The target is an SseB-like protein from Lentzea, named for its resemblance to a type III secretion system protein. Its binding site spans helices, strands and loops, and the binder is a 116-residue nanobody.

Target sequence: MHDENEAVAHARRYREGGGNPEAFLRAFRESTVYLQRIDPLSLPVVSIEGLNWLAAFSSPERLQEHLAARGESTEAHYLAVTGERLLDHYLPALPRNTGVVFDNGAEHMMSLPPVRGIVADELAVDA

Starting nanobody: EVQLVESGGGLVQAGGSLRLFCAASGFSVSTNNMAWLRQAPGKRREWVALISFNGNTAYADSVKDRFTISRDNAKNTVSLQMNSLKPEDTAIYFCARLGFGDNTLWGQGTQVTVSS

The two are predicted to dock like this:
Amino acid sequence: MHDENEAVAHARRYREGGGNPEAFLRAFRESTVYLQRIDPLSLPVVSIEGLNWLAAFSSPERLQEHLAARGESTEAHYLAVTGERLLDHYLPALPRNTGVVFDNGAEHMMSLPPVRGIVADELAVDA
Amino acid sequence: EVQLVESGGGLVQAGGSLRLFCAASGFSVSTNNMAWLRQAPGKRREWVALISFNGNTAYADSVKDRFTISRDNAKNTVSLQMNSLKPEDTAIYFCARLGFGDNTLWGQGTQVTVSS
Repeated sequence: MHDENEAVAHARRYREGGGNPEAFLRAFRESTVYLQRIDPLSLPVVSIEGLNWLAAFSSPERLQEHLAARGESTEAHYLAVTGERLLDHYLPALPRNTGVVFDNGAEHMMSLPPVRGIVADELAVDA
Repeated sequence: EVQLVESGGGLVQAGGSLRLFCAASGFSVSTNNMAWLRQAPGKRREWVALISFNGNTAYADSVKDRFTISRDNAKNTVSLQMNSLKPEDTAIYFCARLGFGDNTLWGQGTQVTVSS
């Protein structure tokens, strides 16, 4: 299937100056995203400069491209969840101050920092 | 060419105020997550203030209610208003476009020194 994910379409439009952030966030929350899974109980969170980041991808192919670019295995075990479940159910179980990067390595890449209006208020860095 | 250039640093007495500016070129501040970070002598660099692509702001506990981050989309700049400055605010302040892994873009930094 080559149909473009709605979150990808909104991310492109936004980065080209033509969209709005609320439309992207809504599309992201409604979309299926793919996460690398290290084991059944953990997700690969990277800590950088006092913030934590989790990479999420619009397709298994983009996840595989990300891993290949980093010199990692192209055969990835992944978890498929909606953006809504990622933000509202998975983030609470992760270290505080965790944001999400959508499609790392793509021209339409979007970061979702752990701030009010993006993550639940109690998860925001200044909660 | 993509770059960030900070300005506005200097020497100020405790209790004083200072405003830092960050000029961006090669990309738009309005569609990116922008931040100020600081590195005090002998300490790790730490984030200070953040303005997200959707306009929401966040602050580290140590500067909350004293510092304000804002952006001017027409001038393509981000600024940091620093009030009620304390000697422990002494640091090199960096403007950054937040990225993931090694994708964060950094400015060269501007020195802020707060004397007691």

Residues are numbered sequentially along each chain, not by an antibody scheme, and all substitutions are in the binder. Every structure and binding outcome here is a computed estimate, with nothing measured. The starting nanobody is the first lead.

Q: Binder Asn56, in CDR2, rests against target Arg116 and hydrogen-bonds to its backbone. Does N56R hurt predicted binding?

A: No, it is essentially unchanged, and the current lead stays. Arginine still contacts target Arg116 but loses the hydrogen bond, suggesting that this bond is dispensable.

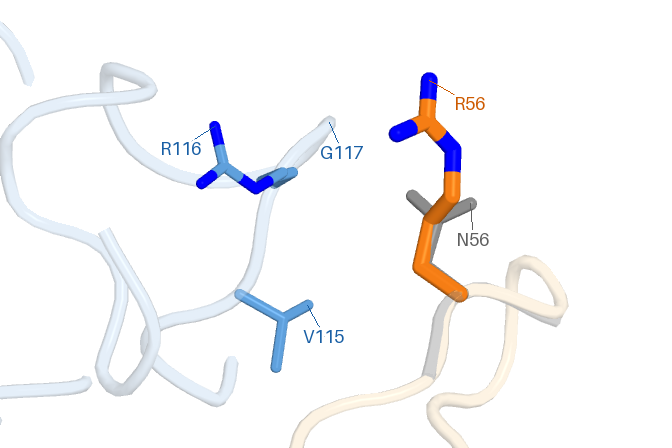
N56R beside target Val115, Arg116 and Gly117, with the old side chain gray, the new one orange and target residues blue. Dashes in these pictures mark polar contacts in a single prediction; a bond that most other predictions lack is treated as absent in the text.

Q: Binder Thr31 in CDR1 meets target Tyr14. In CDR2, Leu50 lies against target Pro113 and Val115, and Tyr59 grazes target Asp126. What consequence does T31R+L50Y+Y59K have?

A: Predicted binding becomes weaker. The variant has no reliable modelled position on the target, so contacts cannot identify the cause.

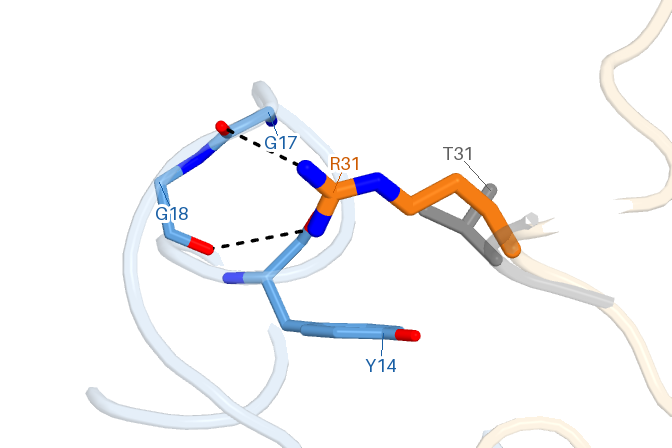
T31R near target Tyr14, Gly17 and Gly18.

Q: The backbone of binder Ser30 hydrogen-bonds to target Tyr14, and binder Ser52 sits against target Pro113. Does S30N+S52N leave binding intact?

A: No, predicted binding is severely impaired, and the docking is uncertain. Asparagine may crowd a space suited to serine, though neither change is tested alone.

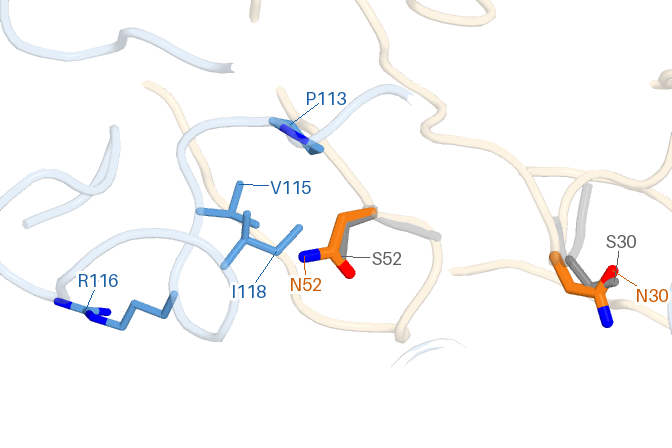
S30N+S52N, with target Pro113, Val115, Arg116 and Ile118.

Q: Binder Tyr59 only brushes target Asp126. If the Y59R variant were built, would it beat the current lead?

A: Probably not; they are predicted to be about even, so tyrosine stays. Despite its opposite charge, arginine also barely reaches the aspartate.

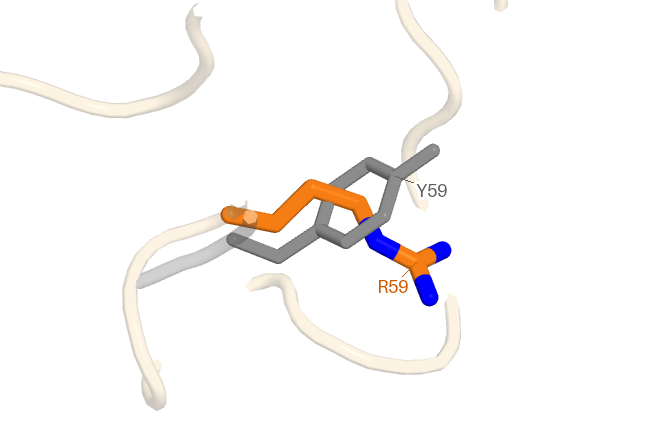
Y59R, with no target residue close enough to draw.

Q: Binder Asn56 contacts target Arg116 and bonds to its backbone, while Gly101 in CDR3 skims target Ile48. How does N56T+G101A compare with the current lead in affinity?

A: It is predicted to outperform the lead and replaces it. Thr56 keeps both interactions and adds contact with target Val115, while Ala101 still scarcely meets target Ile48. Threonine's methyl group plausibly suits the nonpolar valine, but the credit cannot be divided.

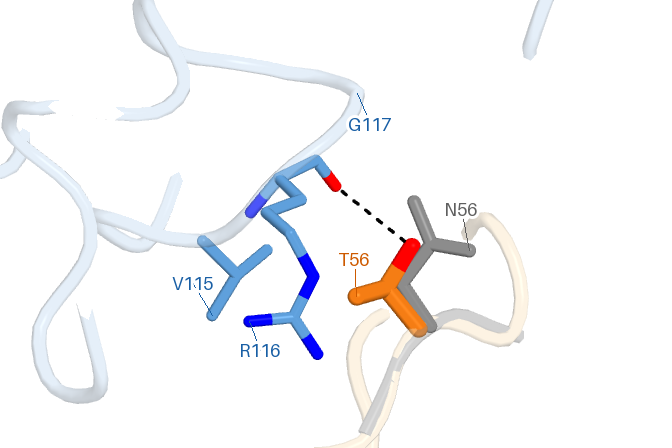
N56T beside target Val115, Arg116 and Gly117.

Q: Binder Phe53 in CDR2 nestles among target Tyr14, Pro21, Phe24, Leu25, Met110, Pro113 and Ile118, with a backbone hydrogen bond to that tyrosine. Does F53N hurt binding?

A: Yes, predicted binding suffers greatly, and no dependable complex emerges. A small polar amide probably cannot fill this hydrophobic pocket as the ring does.

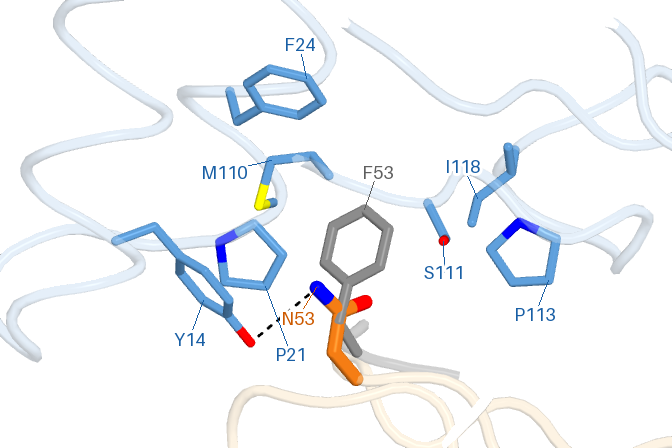
F53N among target Tyr14, Pro21, Phe24, Met110 and Ile118.

Q: Binder Leu98 in CDR3 leans on target Trp53. What does L98D do to binding?

A: Predicted binding becomes much stronger, making this the current lead. Asp98 hydrogen-bonds to target Ser111, suggesting that a polar partner for this strand is worth more than nonpolar contact with the tryptophan. Elsewhere, binder Asn54 gains a bond to the target's Arg116 backbone, while binder Ser30 loses its bond to target Tyr14.

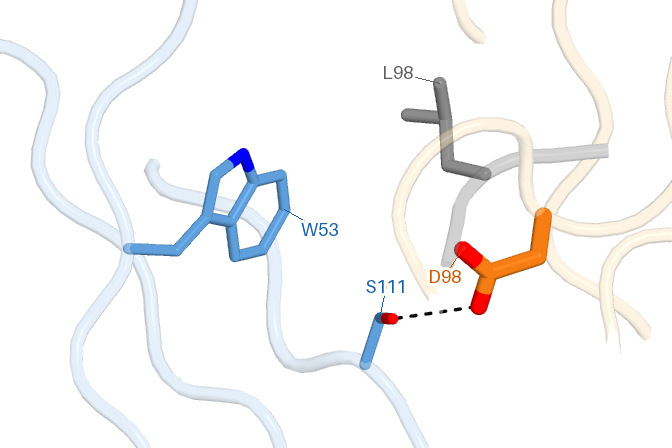
L98D with target Trp53 and Ser111.

Q: Binder Thr31 touches target Tyr14, and binder Asp98 bonds to target Ser111. Does T31L+D98F leave binding intact?

A: No, predicted binding falls sharply. Leu31 keeps the tyrosine contact and adds a backbone hydrogen bond to target Arg15. Phe98 lies against target Leu51 and Trp53, but its ring cannot bond to the serine. That loss is a likely cause, given the previous round, though Leu31 may contribute.

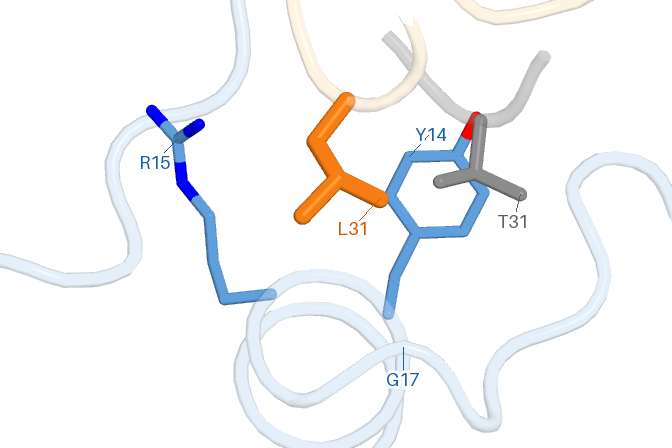
T31L near target Tyr14, Arg15 and Gly17.

Q: In CDR2, binder Ser52 and Ala58 contact target Pro113 and Val125, respectively. Would S52I+A58F, if built, beat the current lead?

A: Probably not; it is predicted to fall far short, with no trustworthy placement. Both side chains grow, so one or both may be too bulky for this surface.

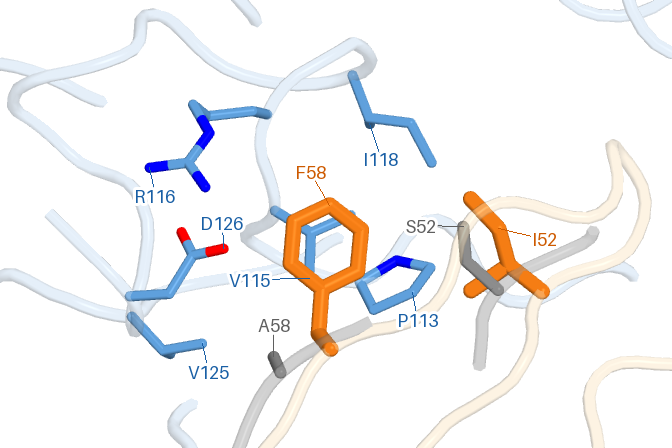
S52I+A58F with target Pro113, Val115, Val125 and Asp126.

Q: Binder Asp102 in CDR3 forms a salt bridge with target Arg70, touches target Met109, and hydrogen-bonds to target Asn104 through both backbone and side chain. How does D102P compare with the current lead?

A: Its predicted affinity is far lower. Proline trades those interactions for contact with target Ile48. Lacking both a carboxylate and a backbone NH, it probably cannot sustain the polar network, and it may also reshape the loop.

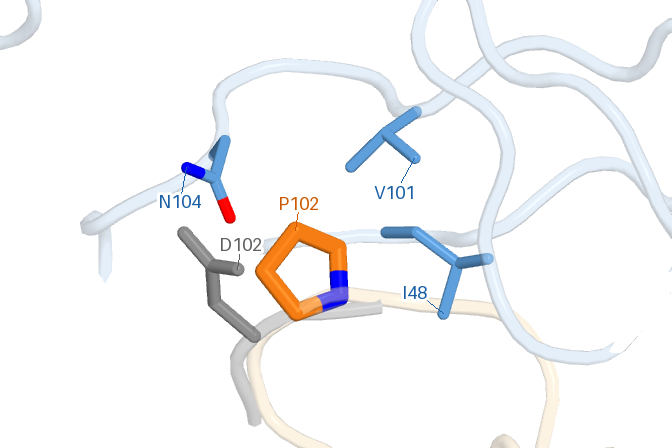
D102P, with the old binder overlaid on the new pose, near target Ile48, Val101 and Asn104.

Q: Binder Asn54 bonds to the target's Arg116 backbone and touches its Ile118. Binder Gly99 grazes target Glu49, and binder Phe100 covers target Glu49, Leu51 and Trp53. Does N54D+G99R+F100L hurt binding?

A: Yes, the predicted loss is large, and the model finds no convincing arrangement. Two new charges and a lost ring arrive together, so the cause is unresolved.

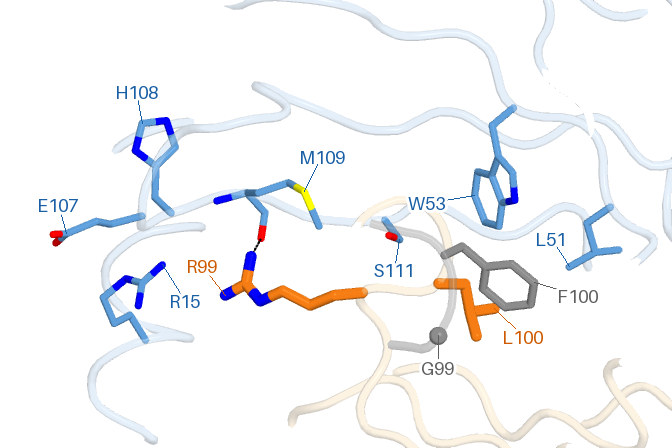
G99R+F100L with target Arg15, Leu51, Trp53 and Met109.

Q: Binder Thr31 meets target Tyr14, while binder Phe100 rests on target Glu49, Leu51 and Trp53. What consequence does T31N+F100K have?

A: Predicted binding becomes much weaker. Asn31 hardly reaches the tyrosine, Lys100 lies along target Trp53, Val101 and Met109, and binder Asp102 loses its backbone bond to target Asn104. A charge among nonpolar groups may be costly, as may the looser tyrosine contact.

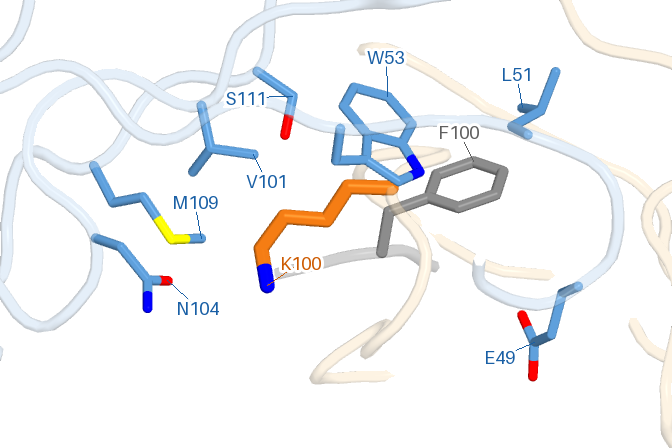
F100K among target Glu49, Leu51, Trp53, Val101 and Met109.

Q: Binder Thr31 contacts target Tyr14, and binder Thr56 touches target Val115 and Arg116, bonding to the latter's backbone. Does T31W+T56D leave binding intact?

A: No, predicted binding is badly impaired. Trp31 reaches target Pro21 as well as Tyr14, but Asp56 loses the valine contact and the hydrogen bond. Aspartate may suit this loop poorly, or tryptophan's bulk may shift the binder.

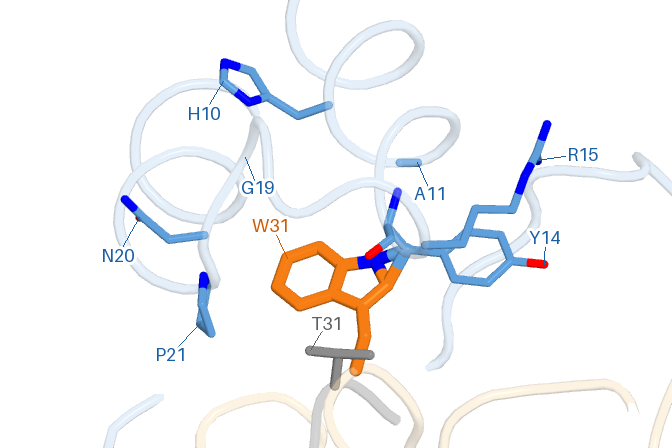
T31W near target Tyr14, Arg15 and Pro21.

Q: Binder Phe100 spans target Glu49, Leu51 and Trp53, and binder Asn103 touches target Met109. Would F100V+N103S, once built, beat the current lead?

A: Probably not; it is expected to trail far behind. Ser103 keeps the methionine contact, but Val100 misses target Leu51, and binder Asp98 and Asp102 each lose a hydrogen bond. The smaller side chains may seat CDR3 less well.

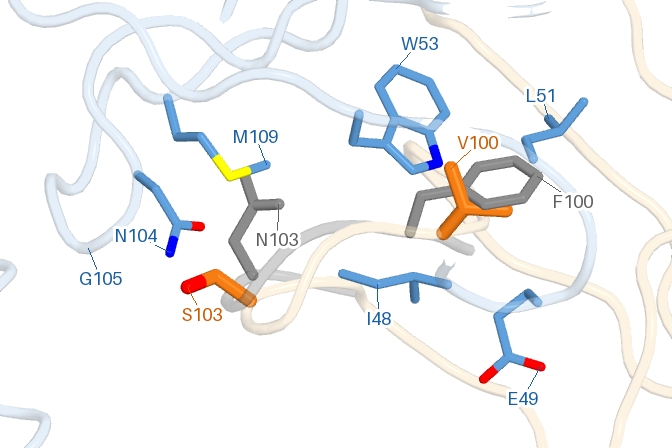
F100V+N103S with target Glu49, Leu51, Trp53 and Met109.

Q: Binder Asn32 brushes target Tyr14, binder Asn54 bonds to the target's Arg116 backbone and touches its Ile118, and binder Ala101 meets target Met109. How does N32I+N54I+A101G compare with the current lead?

A: It is predicted to bind better and becomes the lead. Ile54 gives up the hydrogen bond and lies against target Gly117 and Ile118. Ile32 makes no consistent contact, the restored Gly101 makes only glancing ones, and binder Asp98 now touches target Met109. Nonpolar packing at position 54 could explain the gain, but this round does not isolate it.

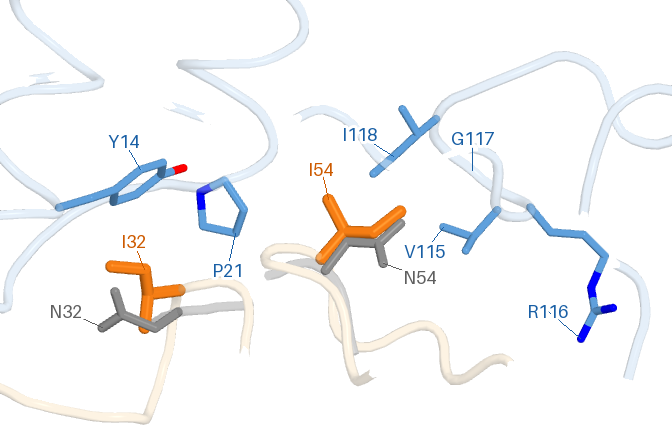
N32I+N54I with target Tyr14, Arg116, Gly117 and Ile118.

Q: Binder Phe100 still covers target Glu49, Leu51 and Trp53. Does F100T alone hurt binding?

A: Yes, predicted binding weakens. Of those three contacts, threonine keeps only the tryptophan, probably because it is too short to span the patch.

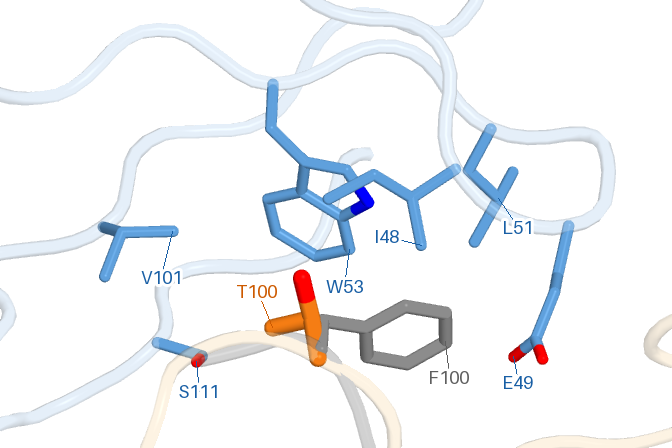
F100T near target Glu49, Leu51 and Trp53.

Q: Binder Asn33 bonds to the target's Ser111 backbone and touches its Pro113. Binder Ile54 meets target Gly117 and Ile118, and binder Thr104 grazes target Met109. What follows from N33D+I54L+T104V?

A: Predicted binding becomes much weaker. Leu54 adds contacts with target Pro21 and Glu22, Val104 has no stable partner, and Asp33 keeps only the proline contact. Binder Asp98 gains a salt bridge with target Arg15 but now bonds to target Ser111 through its backbone instead of its side chain. Disturbed bonding around that serine may outweigh the gains.

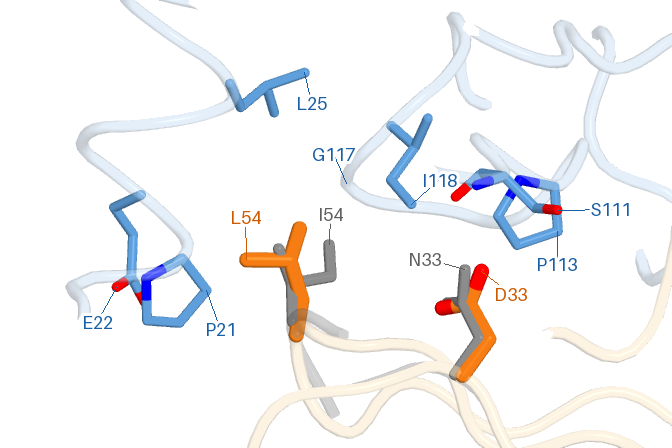
N33D+I54L with target Pro21, Glu22, Ser111, Pro113 and Ile118.

Q: Binder Asp98 touches target Met109 and hydrogen-bonds to target Ser111. Does the reversal D98L leave binding intact?

A: No, predicted binding drops steeply. Leucine returns to target Trp53, the serine bond disappears, and binder Phe100 and Asp102 shift their contacts. This supports the inference that aspartate helps position CDR3.

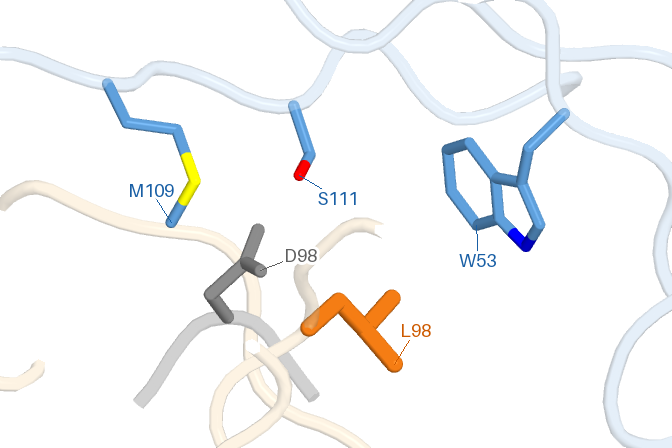
D98L with target Trp53, Met109 and Ser111.

The best design overall carries N32I+N54I+N56T+L98D. It is predicted to bind far better than the start, with a confidently modelled interface.

Final nanobody: EVQLVESGGGLVQAGGSLRLFCAASGFSVSTINMAWLRQAPGKRREWVALISFIGTTAYADSVKDRFTISRDNAKNTVSLQMNSLKPEDTAIYFCARDGFGDNTLWGQGTQVTVSS

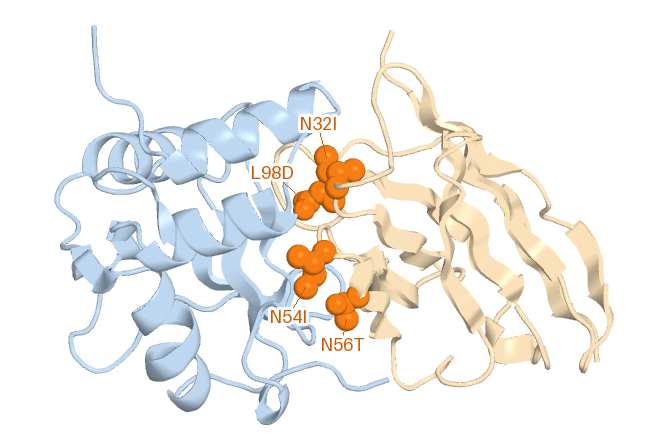
The final complex, with the target pale blue, the binder pale orange and side chains that differ from the start as orange spheres.

The predictions favor a CDR3 that combines polar anchors with a broad nonpolar contact. The clearest preference is for binder Asp98, bonding to target Ser111. Binder Asp102 bonds to target Asn104, and binder Phe100 covers target Leu51 and Trp53.

In CDR2, they favor the ring of Phe53 in the pocket around target Pro21, Phe24 and Met110. Binder Ile54 and Thr56 appear to suit the target loop from Val115 to Ile118, although each arrives with other substitutions. Binder Asn33 bonds to the target's Ser111 backbone, and the binder's untested framework residues Leu37, Arg45 and Trp47 engage target Glu49.

The predictions argue against leucine at binder position 98, proline at 102, and small polar replacements for the rings at 53 and 100. More tentatively, combined substitutions advise against enlarging binder Thr31, Ser52 or Ala58, or placing aspartate at 33 or 56.